# Tuning a helical minibinder against a DUF4142 protein

An exposed leucine sits at the center of this site, with two more leucines beside it on the same helix and charged side chains around the rim. The target is a DUF4142 domain-containing protein from Alphaproteobacteria, and the binder has 65 residues in three helices.

Target: MLSFKTYQETEMKRKFLGSVVALALAAPVYAGEMLSDAQIIGIYSQVNSFDIETALLGELKGHSDDVRAIGSMVSGDHSGVRQAIHQLASEMGVQPVLPPARIEAAQDHDTVIMQLRGLEGAAFDAAYLRHEIAFHTAAIQAVEGLLIPEAEDPRLRAHFQAVLPAFYHHLEVNQKAAGTLGVSVD

Starting binder: MTEEEREELREELREELYEGSAEAIAELNDPRRAAFFQRVVDIASETDDLDLLSFLGRIEADASQ

Computed backbone of the complex, before any changes:
């Protein structure tokens, strides 16, 4: 039977990989192949789930009030967006499909979570803000450059277009907090 | 495994994860962190997100500090 502790033991066997590289590479396996709407929704749902978890860590462990407040807002926003895309999939009669190539993205996300869990105080805040800036930069690029162009159902494209301002807002608030806290962002 | 057997296993897993989450919440000394965990459980329930409950298990030790 699965338990919280069994899940954590499985995660400890994974090795660190660069989280920014993994998010940017989500597209190359599929850039030369057509994505179905089911696959687009599956990838998009996974990306939202990743940042729900990361932002919840920011809310729980954030040292500064800014990081905790951003974590609360961002996790709530991605939860709402994920729920909305699953509702749209139901209305479309589509079951989301997570392509097998996304296993590497899940492993990379688990590595990011392990890295953040190992940090405290200002070091946590710095790593969190750097990750969230890179994550949202890559997510915006993937939505604009891959998911929108390949979406077939116009309702799916409309969803992405309606959500993009929120993703840009997430990027902006993390960038502002990094500036306030003196965190350099490359 | 049949669809019925698969759904039974999913239901058993769901029940185990909710019980584990409730136990973790009950052991937290900080009321704010307990309320945070309960809010996450509520979100997972509204969206049927078992992975989110598993995530709570992963960070349980962090909340106890």
């Amino acid at each position: 039977m699965l338990s919280f502790k069994t899940y954590q033991e499985t995660e400890m066997k994974r090795k660190f990989l660069g989280s920014v590289v993994a998010l940017a590479l989500a597209a190359p396996v599929y850039a030369g192949e057509m994505l179905s709407d089911a696959q687009i929704i599956g990838i998009y749902s996974q990306v939202n789930s990743f940042d729900i978890e990361t932002a919840l860590l920011g809310e729980l462990k954030g040292h500064s009030d800014d990081v905790r407040a951003i974590g609360s807002m961002v996790s709530g926003d991605h939860s709402g967006v994920r729920q909305a895309i699953h509702q749209l999939a139901s209305e479309m009669g589509v079951q989301p499909v997570l392509p097998p190539a996304r296993i590497e993205a899940a492993q990379d996300h688990d590595t990011v979570i392990m890295q953040l869990r190992g940090l405290e105080g200002a070091a946590f805040d710095a790593a969190y803000l750097r990750h969230e800036i890179a994550f949202h930069t890559a997510a915006i690029q993937a939505v604009e450059g891959l998911l929108i162009p390949e979406a077939e159902d116009p309702r799916l494209r409309a969803h992405f277009q309606a959500v993009l301002p929120a993703f840009y807002h997430h990027l902006e608030v993390n960038q502002k907090a990094a500036g306030t806290l003196g965190v350099s962002v490359d | 495994m049949t669809e019925e057997e698969r759904e039974e296993l999913r239901e058993e897993l769901r029940e185990e994860l909710y019980e584990g989450s409730a136990e973790a919440i009950a052991e937290l000394n900080d009321p704010r962190r307990a309320a945070f965990f309960q809010r996450v459980v509520d979100i997972a329930s509204e969206t049927d997100d078992l992975d989110l409950l598993s995530f709570l298990g992963r960070i349980e030790a962090d909340a106890s500090q």

The central leucine is target L56, and its neighbors are L57 and L60. Binder helices 2 and 3 start out covering them, with F36, V40, F55 and I59 among the contacts. All structures here are predicted, and each swap's effect is inferred from the modelled interface, not measured.

## Step 1: L56V

The variant ranks worse than the start, which stays the running best. Binder L56, in helix 3, has no stable target contact, yet with valine the binder cannot be placed reliably. Valine is smaller and less suited to helices, so it may weaken the binder's own fold.

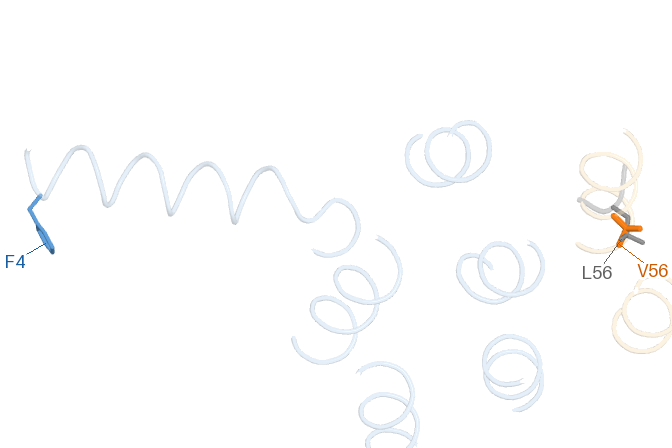
Binder L56V near target F4, with the old side chain in gray, the new one in orange and the target residue in blue. Here and below, any dashes link polar atoms that lie close in one sampled model; a bond that most other predictions lack is treated as absent in the text.

## Step 2: E60L

Computed binding goes up sharply, making this the running best. Binder position 60, in helix 3, has no lasting target contact before or after, but the binder shifts. Its R32, I43 and E46 now meet target R68, L56 and Q83, respectively, while its R33, V40 and R58 lose earlier contacts. The gain looks indirect, perhaps arising from how leucine packs within the helical bundle.

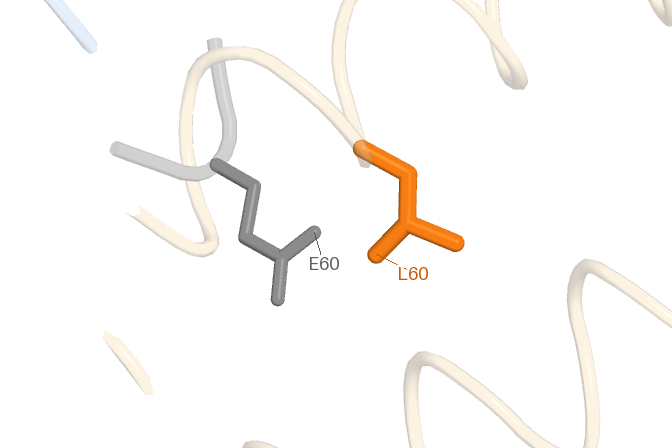
Binder E60L, with the old binder overlaid on the new pose and no target residue near enough to draw.

## Step 3: Q65R

This swap is expected to hurt and is dropped. Neither residue engages the target from the binder's C-terminus. Binder E46 loses contact with target Q83, but the contacts do not show why.

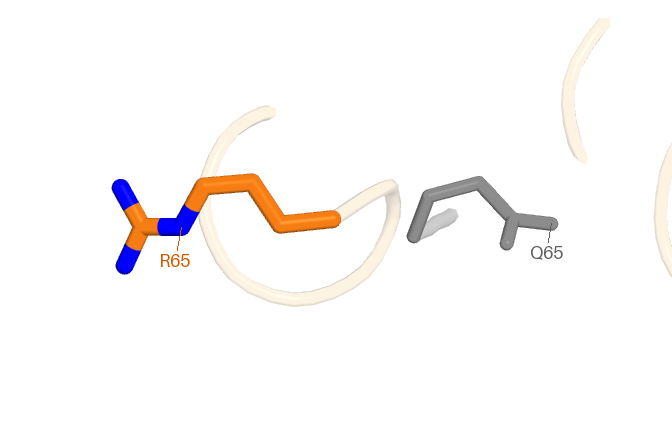
Binder Q65R, with no target residue in drawing range.

## Step 4: F55Y/D62S

The pair ranks far worse and leaves the binder's placement uncertain. In the running best, both residues face the target from helix 3: F55 rests against target E53, L56 and I113, and D62 forms a salt bridge with target R117. Tyrosine adds a hydroxyl to a largely greasy contact, and serine removes the charge. Either could be responsible.

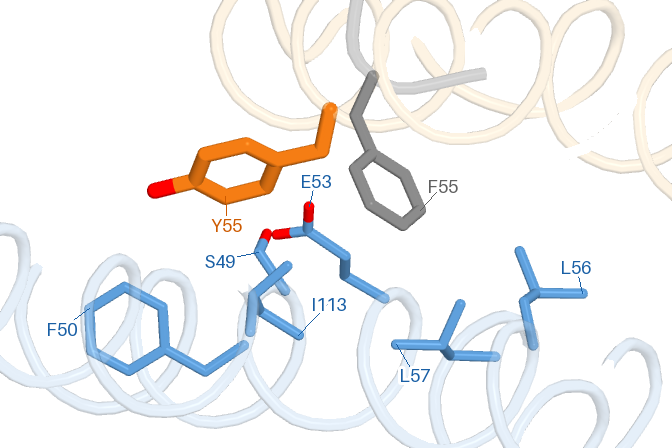
Binder F55Y among target S49, F50, E53, L56, L57 and I113.

## Step 5: L28F/E46S

Together these rank better, and both carry forward. Binder position 28, in helix 1, stays off the interface. In helix 2, E46 hydrogen-bonds to target S79 and leans on Q83, whereas serine only grazes them. Elsewhere, binder R39 gains packing on target E59 and loses a hydrogen bond to S75, binder D48 pairs with target R82, and binder I59 reaches target L56. Neither swap can be credited alone.

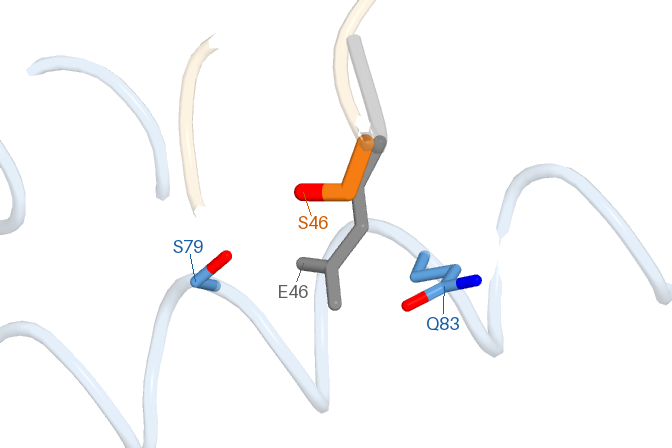
Binder E46S beside target S79 and Q83.

## Step 6: R39L

Computed binding falls steeply, so arginine stays. From helix 2, binder R39 lies against target L56, E59 and S72, making a salt bridge to E59 and a hydrogen bond to S72. Leucine keeps only the L56 contact. This spot seems to need both arginine's greasy stem and its charged tip.

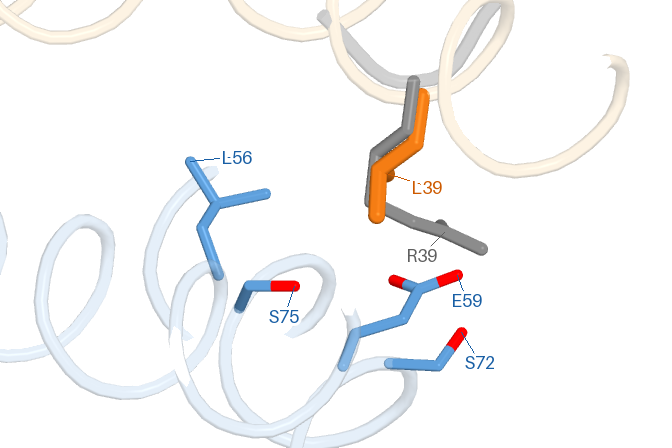
Binder R39L with target L56, E59, S72 and S75.

## Step 7: D62E

The ranking hardly moves, and the running best keeps D62. Glutamate preserves the salt bridge to target R117 and also touches target L60. The shared charge probably matters more than the extra reach.

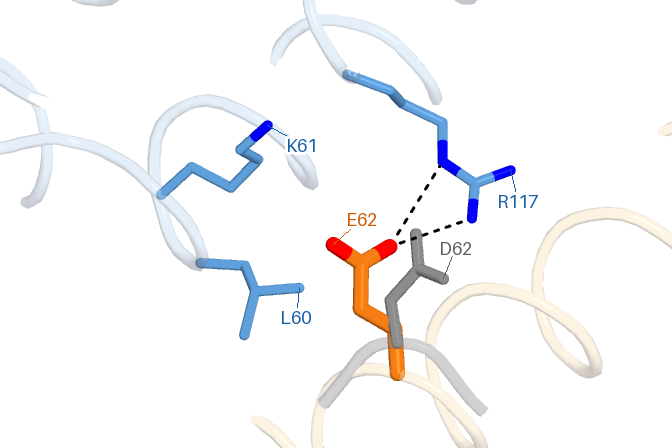
Binder D62E near target L60, K61 and R117.

## Step 8: F36K/D48I

This combination is expected to hurt badly. Binder F36, in helix 2, covers target L56, E59 and L60, while lysine reaches only L60, adding a hydrogen bond to its backbone. In the binder's loop, isoleucine removes D48's salt bridge to target R82. The pose moves, and binder R39 loses target L56 and S72. Uncovering the leucine patch is a plausible cause, though the two swaps cannot be separated.

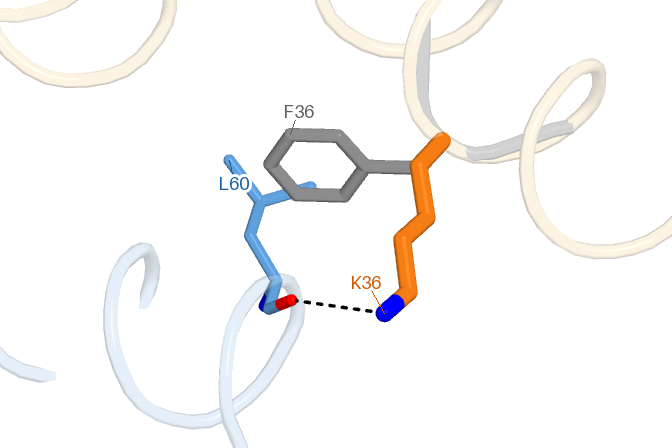
Binder F36K beside target L60, with the old binder overlaid on the new pose.

## Step 9: R58Q

Computed binding is essentially unchanged, and the swap is not kept. Binder R58, in helix 3, lies against target R117, positive charge beside positive charge. Glutamine offers a hydrogen bond instead. That looks better on paper, but the repulsion may be mild, or lost packing may offset the gain.

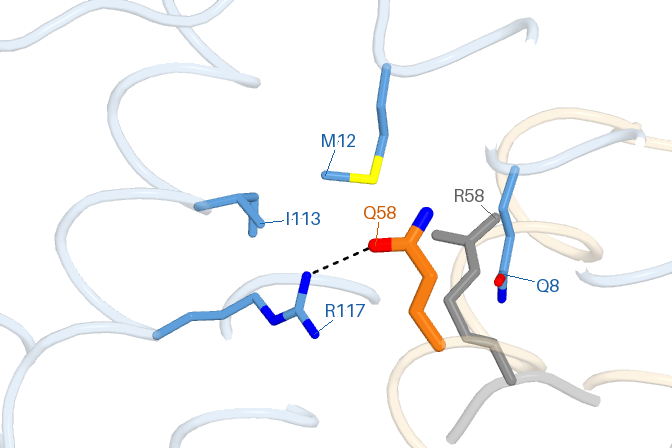
Binder R58Q with target Q8, M12, I113 and R117.

## Step 10: S46H/F55D

The variant ranks far below the running best. Histidine at binder position 46 only brushes target Q83, much as serine does. Aspartate at 55 gives up the ring's contacts with target E53, L56, L57 and I113, and the binder slides, pulling its I59 off target L60. Placing an acid near leucines and a glutamate is the likelier problem, although it is not tested alone.

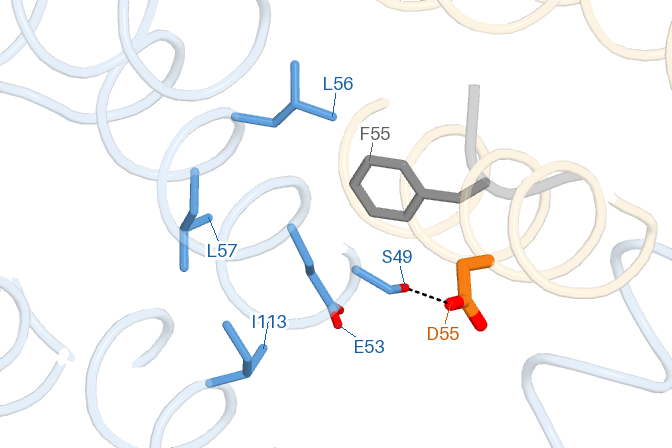
Binder F55D among target S49, E53, L56, L57 and I113.

## Step 11: T47E

Computed binding goes up, and this becomes the running best. In the loop between binder helices 2 and 3, threonine's hydrogen bond to target R82 becomes a salt bridge. Binder D48 gives up that same arginine, binder D49 loses a hydrogen bond to target S49, and binder S46 settles against target Q83. Glutamate at 47 may simply be the better-placed partner for R82.

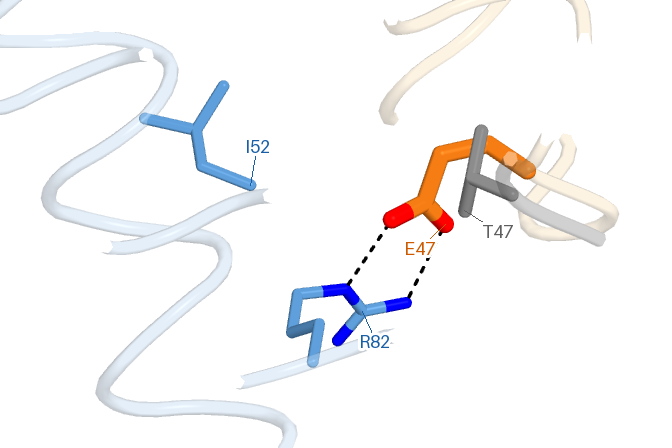
Binder T47E near target I52 and R82.

## Step 12: E47W

Tryptophan ranks far worse, so glutamate stays. The ring lies on target Q83 and H86, but the R82 salt bridge is gone, and binder R39 loses contacts with target L56, E59 and S72. Across the three residues tried here, a charged partner for R82 appears best, a hydrogen-bonding one next and bulk last.

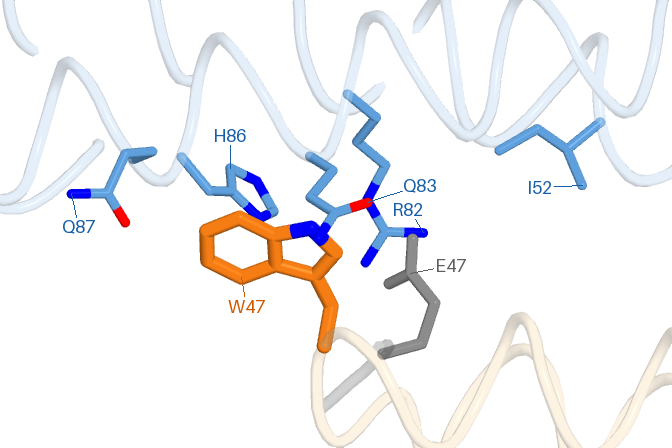
Binder E47W with target I52, R82, Q83, H86 and Q87.

## Step 13: M1W

A large drop in computed binding follows. Neither residue holds on to the target from the binder's N-terminus, yet the pose changes. Binder F37 and V40 move onto the target leucines, while binder R32 and R39 lose packing. The contacts do not explain how this swap causes the move.

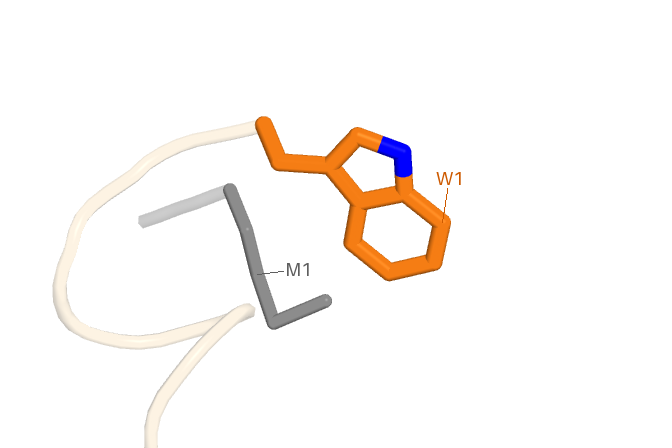
Binder M1W, with the old binder overlaid on the new pose and no target residue close enough to show.

## Step 14: E16N

This one ranks about level with the running best and is not adopted. Binder E16, in helix 1, touches target F4 in a loop, and asparagine does not. The pose also shifts, parting binder R58 from target R117. Both contacts appear dispensable.

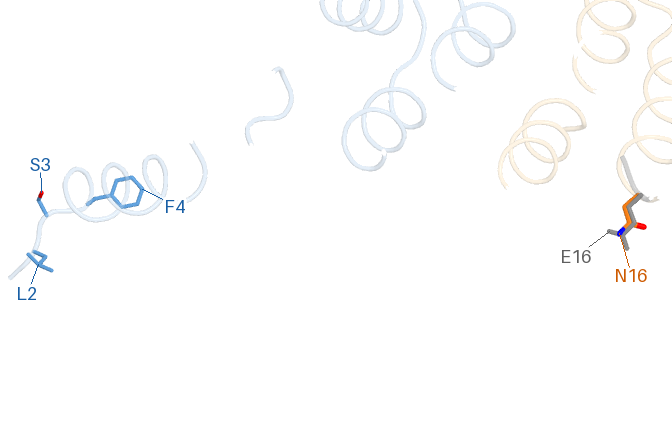
Binder E16N near target L2, S3 and F4.

## Step 15: L56E/R58L

These swaps are expected to hurt severely, and no reliable pose emerges. In the running best, binder L56 only skims target L56, and binder R58 lies against target R117. Since position 58 tolerates glutamine, a charge at the probably inward-facing position 56 is the stronger suspect, but leucine at 58 may contribute.

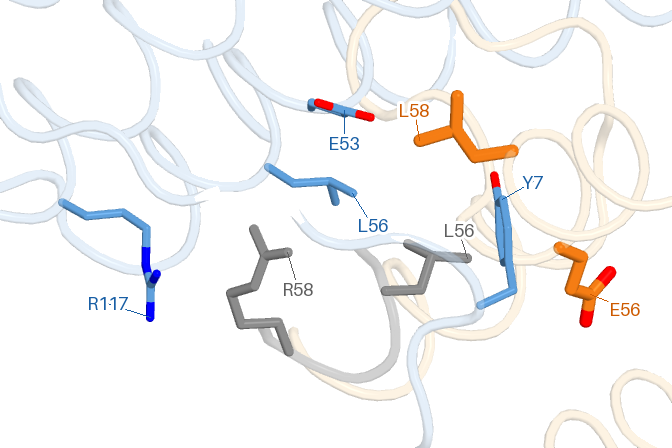
Binder L56E/R58L, overlaid on the earlier pose, with target Y7, E53, L56 and R117.

## Step 16: F55L

Computed binding goes far down. Leucine keeps the contact with target E53 but loses L56, L57 and I113. The binder repositions, and its R39 loses packing on target L56 and E59. A new salt bridge from binder R58 to target E53 does not compensate. This single swap suggests that position 55 needs the ring's size and shape as well as its hydrophobicity.

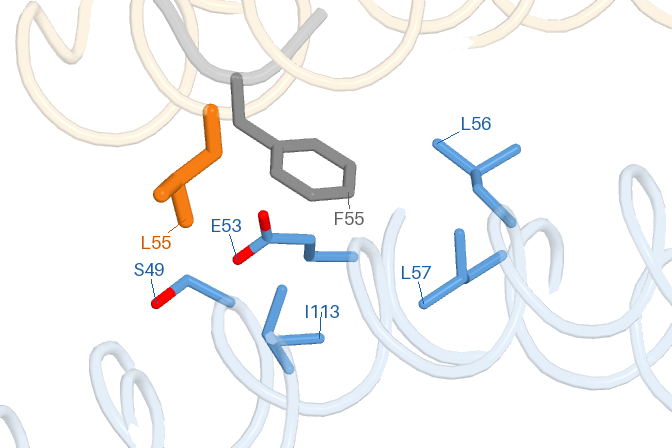
Binder F55L among target S49, E53, L56, L57 and I113.

## Step 17: L56V/D62L

The pair ranks far worse. Valine at binder position 56 remains at the margin of the interface, while leucine at 62 trades the salt bridge with target R117 for contact with target L60. The pose shifts, and binder R39 and F55 both come off target L56, as binder I43 comes off target I52. L56V already ranks worse alone in step 1, so the lost charge may be only part of the cause.

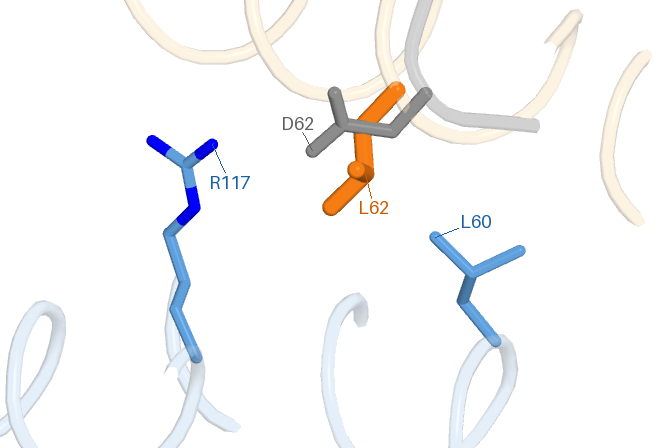
Binder D62L beside target L60 and R117.

## The resulting design

The overall best is the design from step 11, carrying L28F/E46S/T47E/E60L. It ranks far better than the start, and its interface is predicted with confidence.

Final binder: MTEEEREELREELREELYEGSAEAIAEFNDPRRAAFFQRVVDIASSEDDLDLLSFLGRILADASQ

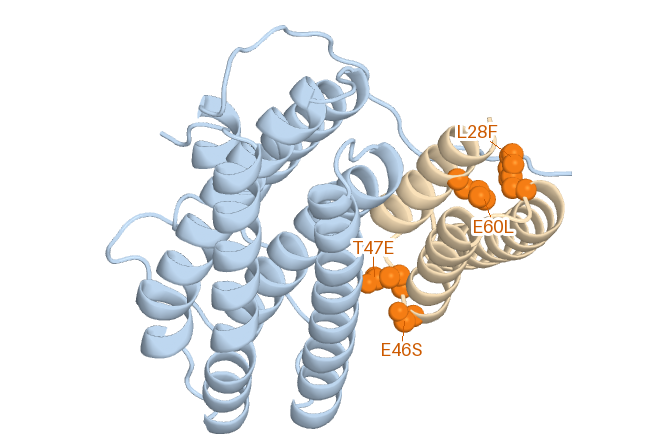
The final complex, with the target in pale blue, the binder in pale orange and the side chains changed by L28F/E46S/T47E/E60L as orange spheres.

## What this target wants from a binder

The predictions favor a hydrophobic cover over target L56, L57 and L60, made of phenylalanines at binder positions 36 and 55 and supported by aliphatic I43, L52, I59 and A63. The case for the ring is clearest at 55, where even leucine falls far short.

Around that patch, they favor complementary charges: binder R39 for target E59 and nearby S72, binder E47 for target R82, and either acid at binder position 62 for target R117. The need for that last charge is less certain, because it is only ever removed alongside another swap. Binder positions 16 and 58 each accept a neutral amide with little predicted effect.

Away from the main contacts, the predictions favor leucine at binder positions 56 and 60, probably to support the fold. They disfavor shrinking the central rings or making them polar, trading the salt bridges at 39 and 47 for hydrophobic contact, and the terminal swaps M1W and Q65R.